Mutating a minibinder against a Lactococcus DUF4649 domain-containing protein

The starting design is a 93-residue helical minibinder that lays its second and third helices against a DUF4649 domain-containing protein from Lactococcus.

Target sequence, possibly one domain of the protein: MKITFKTLDGRTLNKEFIDANDFIRQQNLEIPAIDDSAKVVEVLIDEKSYDFTGNIADLYFKLNK

Starting binder: SEEEEDERLIEKLAELARSGESDEFERVFRKLKRRLKQLILELMKKGKDSEEARRYFNKISEYMSKGSPESDIKVIEVSRKFVSLVERLLRRQ

Target residues are always labelled as such; all others belong to the binder. Ile40, Leu41 and Met44 of helix 2 join Arg54 and Phe57 of helix 3 around target Phe61, itself on a helix. Arg30 forms a salt bridge with target Glu30, and Lys33 and Lys37 with target Asp36, both acids lying in loops. Asn58 hydrogen-bonds to target Asn55 and Asp58.

Nothing here has been made or tested; all structures and outcomes are computed. Each variant is built from and compared with the incumbent, the best design so far, and its mutations carry forward only if it becomes the new incumbent.

1. Q: With Ile40Phe, does the binder become less sticky toward the target? A: Yes, it is predicted to be less sticky. Position 40 still meets target Phe61, but Arg54 leaves that ring for target Asp58, Phe57 loses target Asp36, and Asn58 loses its bond to target Asp58. The larger side chain may disturb how helix 3 sits.

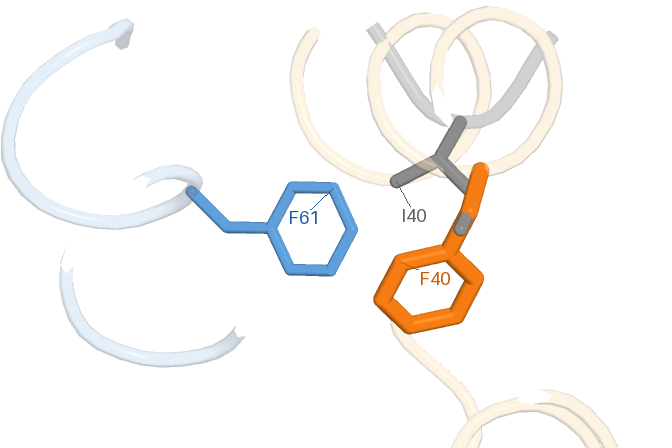
Ile40Phe beside target Phe61, with the old side chain gray, the new one orange and the target blue. Each close-up shows one of several predicted models, with close polar atoms joined by dashes; only those that persist from model to model count as bonds in the text.

2. Q: Would dropping Lys37Ala with Arg54Lys mean missing a better binder? A: No, predicted binding declines. Lys37 reaches the backbone of target Gln27 as well as target Asp36 and Tyr60, whereas alanine touches only target Phe61. Lys54 merely grazes that ring, which arginine rests against. Either loss could be responsible.

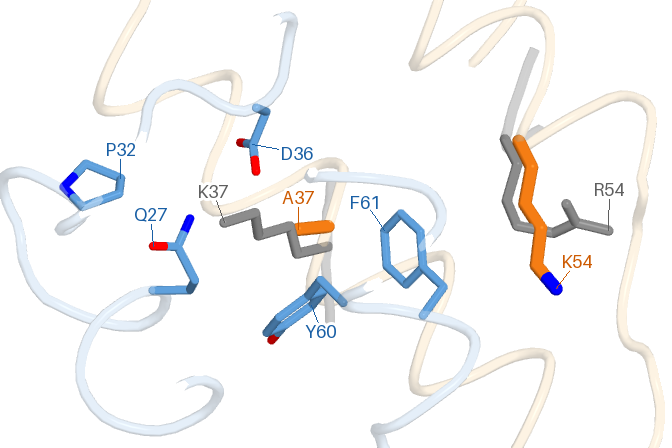
Lys37Ala and Arg54Lys with target Gln27, Asp36, Tyr60 and Phe61.

3. Q: Do Lys33Arg and Leu41Val leave the design binding the target better or worse than the incumbent? A: Better, by prediction, and this becomes the incumbent. Position 33 trades its salt bridge with target Asp36 for a hydrogen bond to the backbone of target Glu30 and contact with target Pro32. Val41 keeps target Phe61 and Asn64 and adds target Tyr60. Compact valine may suit this aromatic patch, but neither mutation is tried alone.

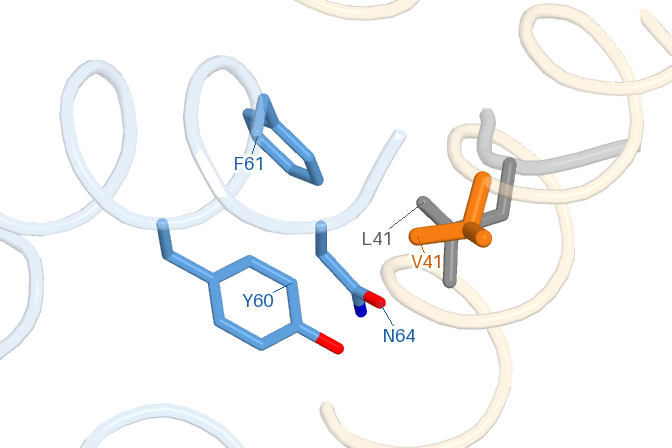
Leu41Val with target Tyr60, Phe61 and Asn64.

4. Q: Should Lys31Leu with Arg33Lys be a priority to make? A: No, predicted binding falls. On helix 2, Leu31 scarcely reaches target Glu30, which lysine lies against. Lys33 returns to target Asp36, and Arg30 loses target Ile31. Removing a positive charge beside an acid plausibly hurts, although the reversion may contribute.

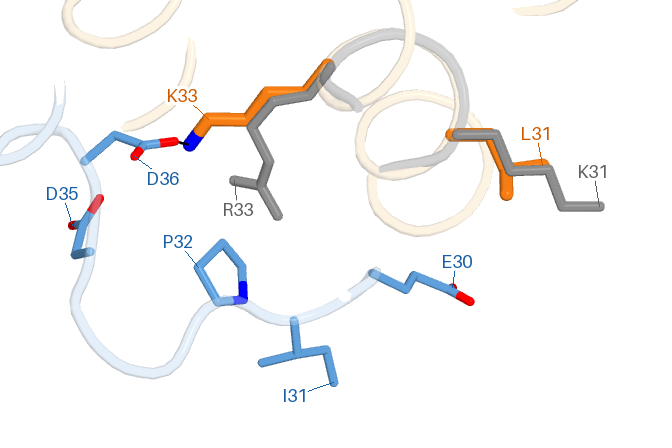
Lys31Leu and Arg33Lys with target Glu30, Ile31, Pro32 and Asp36.

5. Q: How do Arg30His, Ile40Trp and Phe57Lys alter the interaction? A: The modelled interaction is greatly diminished. No reliable arrangement emerges, so the new contacts are unknown. In the incumbent, Arg30 touches target Ile31, while Ile40 and Phe57 flank target Phe61. Adding bulk and charge to that hydrophobic cluster is a likely cause.

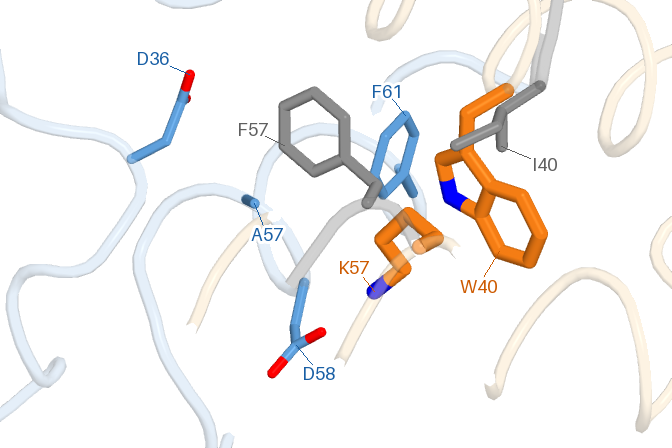
Ile40Trp and Phe57Lys laid onto the incumbent's pose, with target Asp36, Ala57 and Phe61.

6. Q: Does Ile40Arg make the binder less sticky? A: Yes, in the prediction. Arginine still lies against target Phe61, and helix 3 gains contacts, including a salt bridge from Arg54 to target Asp58. However, Val41 loses target Tyr60 and Asn64, and Arg34 loses target Glu30. The gains apparently cannot repay poorer seating of helix 2.

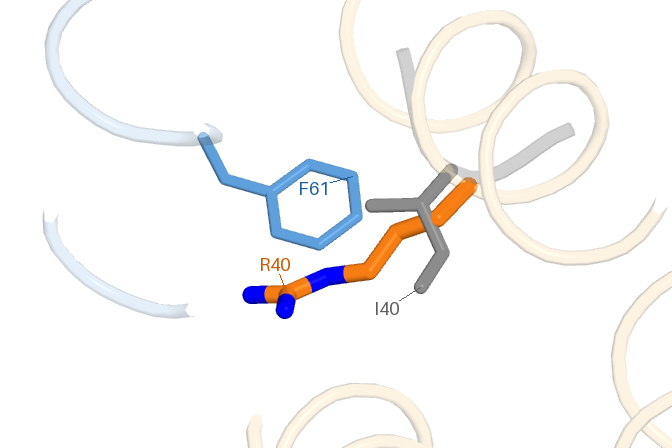
Ile40Arg beside target Phe61.

7. Q: Would leaving Lys37Glu off the panel mean missing a better binder? A: No, computed binding declines steeply. The binder can no longer be placed with confidence. Lysine pairs with target Asp36 and donates a hydrogen bond to the backbone of target Gln27. Glutamate can do neither, and probably repels the aspartate.

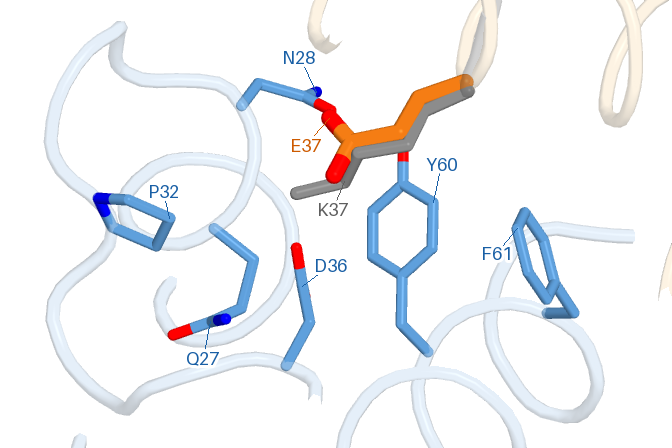
Lys37Glu laid onto the incumbent's pose, with target Gln27, Asp36, Tyr60 and Phe61.

8. Q: Is binding better or worse with Arg34His, Lys37Thr and Phe57Lys? A: It is predicted to be far worse. With no trustworthy complex, only the old contacts offer clues: Arg34 with target Asn28 and Glu30, the polar bonds of Lys37, and Phe57 against target Asp36, Ala57 and Phe61. Variant 5 shares Phe57Lys, which casts suspicion on it without isolating it.

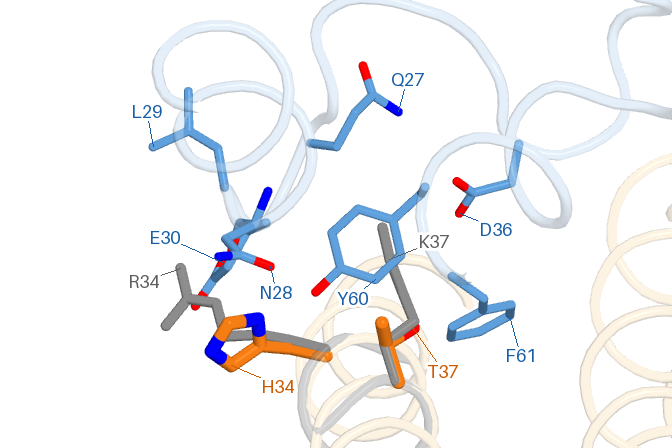
Arg34His and Lys37Thr laid onto the incumbent's pose, with target Gln27, Asn28, Glu30 and Asp36.

9. Q: Does Arg34Val deserve priority? A: Yes, predicted binding rises, and it becomes the incumbent. This helix 2 position gives up a hydrogen bond to the backbone of target Asn28 and stays against target Glu30. The contacts do not explain the gain, though a short side chain may cost less to immobilize than arginine.

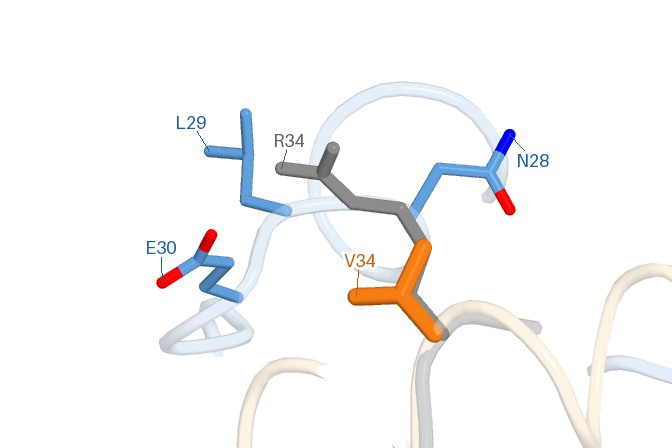
Arg34Val with target Asn28, Leu29 and Glu30.

10. Q: What do Val34Thr and Ile40Val do to the interaction? A: They are predicted to diminish it. Thr34 only brushes target Asn28 and Glu30, and Lys31 loses the salt bridge it makes to target Glu30 in the incumbent. Val40 retains target Phe61. Each mutation removes a little nonpolar surface, and either could matter.

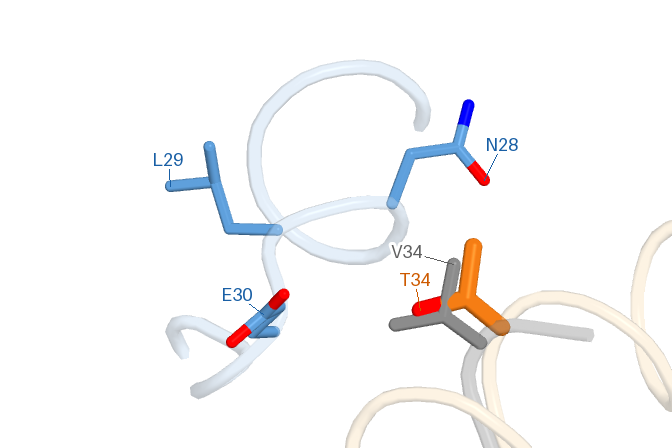
Val34Thr with target Asn28, Leu29 and Glu30.

11. Q: With Lys31Ala, Ile40Leu and Ser65Pro, is the binder less sticky? A: Yes, it is expected to be. Alanine forfeits the salt bridge to target Glu30. Leu40 keeps target Phe61, but Arg54 loses it, and Asn58 loses its bond to target Asp58. Ser65 only skims target Leu8, and proline, which makes no lasting contact, may distort helix 3. These effects cannot be separated.

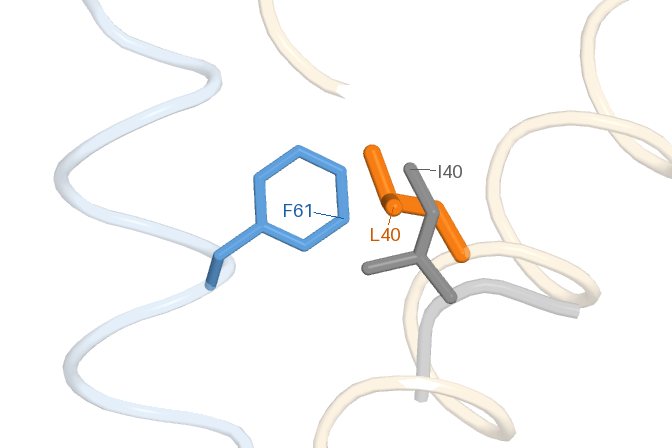
Ile40Leu beside target Phe61.

12. Q: If Ile40Val with Asn58Phe is dropped, is a better binder missed? A: No, predicted binding declines sharply. Val40 still meets target Phe61, while Lys37 loses target Tyr60. Phe58 leans on target Ser37 and Asn55 but cannot reproduce asparagine's hydrogen bonds to target Asn55 and Asp58. Variant 10 also carries Ile40Val and suffers less, suggesting that those bonds matter.

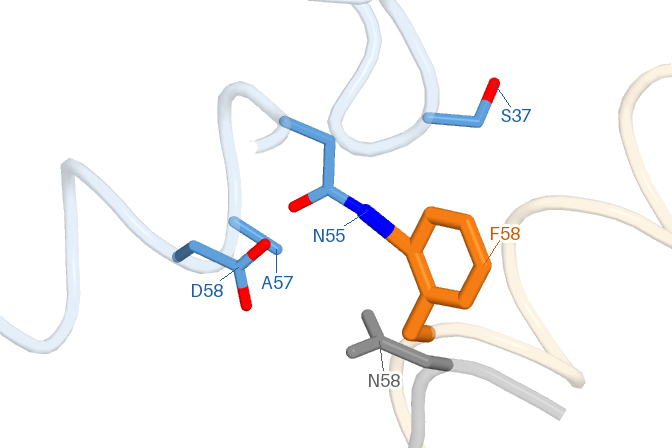
Asn58Phe with target Ser37, Asn55, Ala57 and Asp58.

13. Q: Do Arg33Met, Phe57Met and Asn58Asp leave the binder holding the target more or less tightly than the incumbent does? A: Far less tightly, as modelled. Met33 loses the bond to the backbone of target Glu30. Met57 keeps target Phe61 but gives up target Asp36 and Ala57. The binder's new Asp58 loses asparagine's hydrogen bonds and may be repelled by target Asp58. All three could contribute.

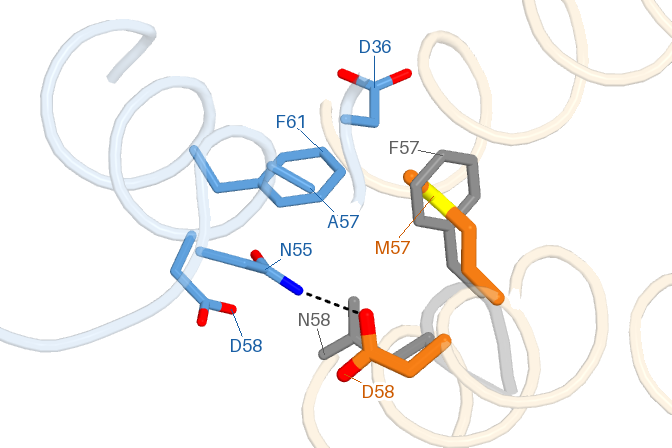
Phe57Met and Asn58Asp with target Asp36, Asn55, Ala57, Asp58 and Phe61.

14. Q: Should Met44Gln with Leu90Arg be prioritized? A: Yes, computed binding rises, giving a new incumbent. Methionine simply rests against target Phe61 and Lys65. Glutamine keeps the latter contact and hydrogen-bonds to the backbone of target Phe61 and Asn64, where a helix ends and backbone groups may lack partners. Lys37 also gains target Phe61. Position 90, on helix 4, has no stable target contact, so Gln44 is the likelier, though unproven, cause.

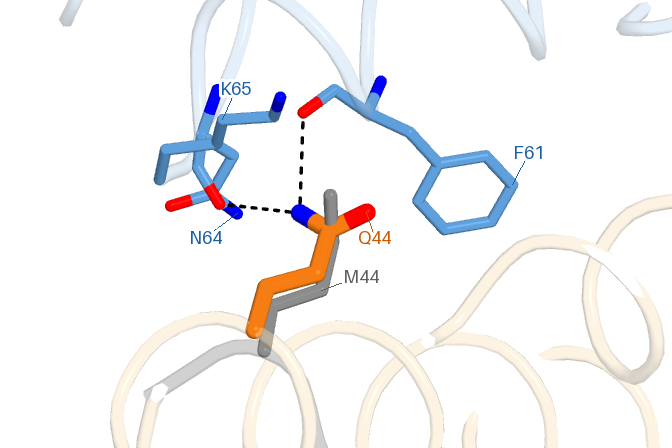
Met44Gln with target Phe61, Asn64 and Lys65.

15. Q: How does Ala17Val alter the interaction? A: The predicted interaction is essentially unaltered, so the incumbent stays. Neither side chain engages the target from this helix 1 position, and the extra bulk appears to be tolerated.

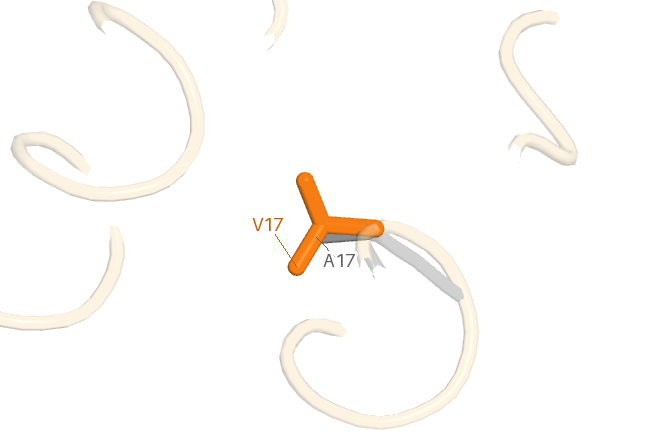
Ala17Val, with no target residue near enough to draw.

16. Q: Do Glu2Val and Lys37Met make the binder less sticky? A: No, it is predicted to be about equally sticky, and the incumbent stays. Position 2, on helix 1, has no regular partner on the target. Met37 loses lysine's polar bonds but lies along target Gln27, Tyr60 and Phe61. Arg33 leaves target Glu30 to pair with target Asp36 and bond to the backbone of target Gln27 and Leu29, which may compensate.

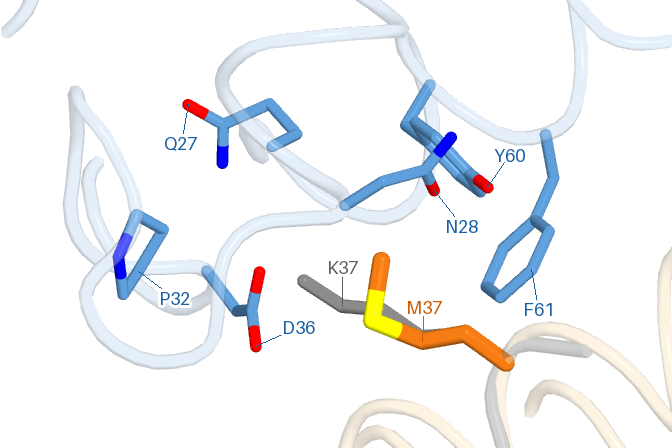
Lys37Met with target Gln27, Asp36, Tyr60 and Phe61.

17. Q: Would dropping the variant with Ser19Arg, Arg33Lys and Ser61Leu mean missing a better binder? A: Yes, it is predicted to bind better and becomes the incumbent. On helix 3, Leu61 reaches target Asp36 and Ser37, where serine makes no consistent contact. Lys33 trades the backbone of target Glu30 for a salt bridge with target Asp36. Arg30 loses target Ile31, Phe57 loses target Asp36, and position 19 on helix 1 stays uninvolved. Since Arg33Lys also appears in unsuccessful variant 4, leucine's added packing is the more plausible source, although it is not isolated.

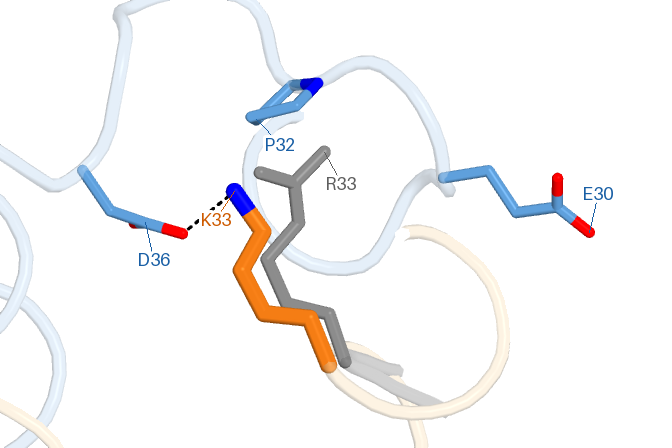
Arg33Lys with target Glu30, Pro32 and Asp36.

18. Q: Is Lys37Val with Asn58Ser worth prioritizing? A: No, predicted binding falls heavily. Val37 keeps target Tyr60 and Phe61 but loses target Gln27 and Asp36. Ser58 hardly reaches target Asp58 and seems too short for asparagine's hydrogen bonds. A new bond from Lys45 to the backbone of target Lys65 appears insufficient to compensate.

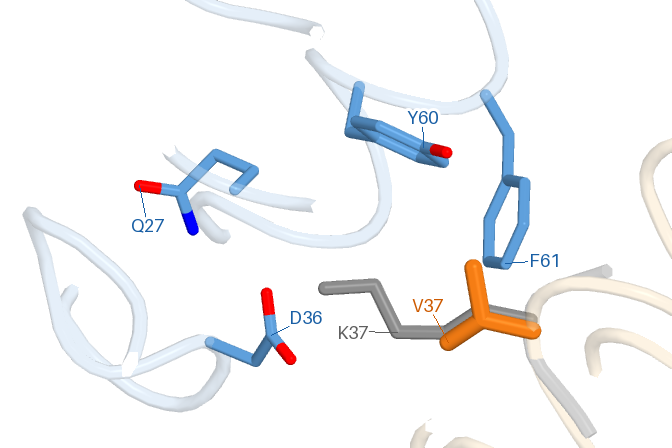
Lys37Val with target Gln27, Asp36, Tyr60 and Phe61.

19. Q: What effect do Ile40Thr and Leu61Ala have on the interaction? A: The computed interaction is much diminished. Thr40 still meets target Phe61 but brings a hydroxyl into a hydrophobic cluster, and Ala61 nearly loses target Asp36 and Ser37. Lys37 slips off target Phe61, although Arg30, Lys33 and Gln44 gain contacts. Lost nonpolar surface at either mutated site could explain the result.

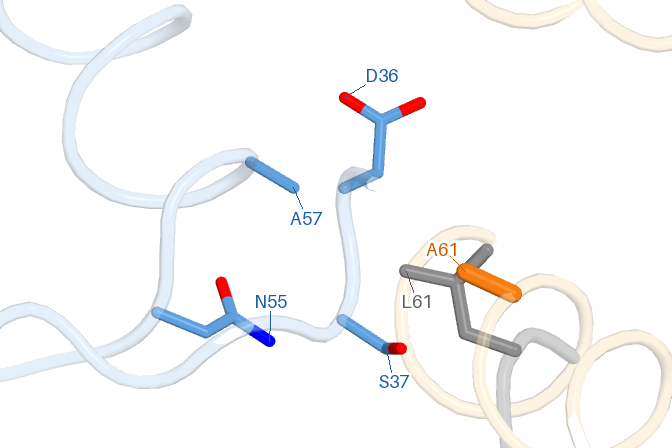
Leu61Ala with target Asp36, Ser37, Asn55 and Ala57.

The best design is variant 17, with a confidently modelled interface and far better predicted binding than the start. It carries Ser19Arg, Arg34Val, Leu41Val, Met44Gln, Ser61Leu and Leu90Arg, with position 33 back at lysine.

Final binder: SEEEEDERLIEKLAELARRGESDEFERVFRKLKVRLKQLIVELQKKGKDSEEARRYFNKILEYMSKGSPESDIKVIEVSRKFVSLVERLRRRQ

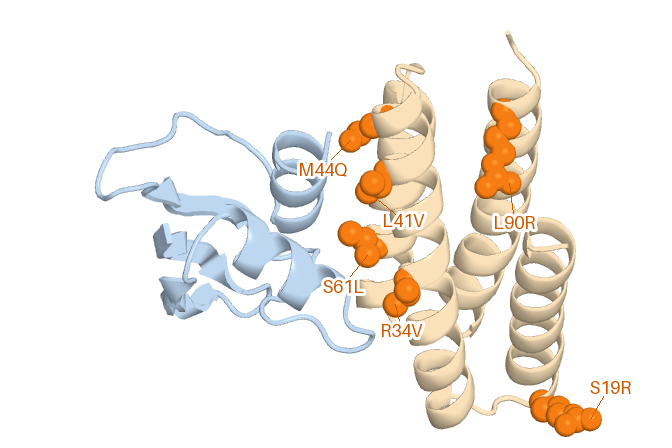
The final complex, with the target pale blue, the binder pale orange and side chains that differ from the start as orange spheres.

For this target, the predictions favor a snug hydrophobic cluster around target Phe61, built from Ile40, Val41 and Phe57 and edged by Arg54. Every variant replacing Ile40 or Phe57 fares worse, although only Ile40Phe and Ile40Arg are tried alone. The predictions also favor valine at 34 against target Glu30 and, less certainly, leucine at 61 against target Asp36 and Ser37.

Around that cluster, they favor positive charges facing the target's acidic loops: Lys31 toward target Glu30, and Lys33 and Lys37 toward target Asp36. Position 37 seems to need length, with methionine tolerated in a design where Arg33 takes over the salt bridge. Neutral amides appear to suit position 58, facing target Asn55 and Asp58, and position 44, facing the target backbone. The predictions argue against negative or short side chains at 37, bulky or polar ones at 40, loss of the ring at 57, and loss of the hydrogen bonds at 58.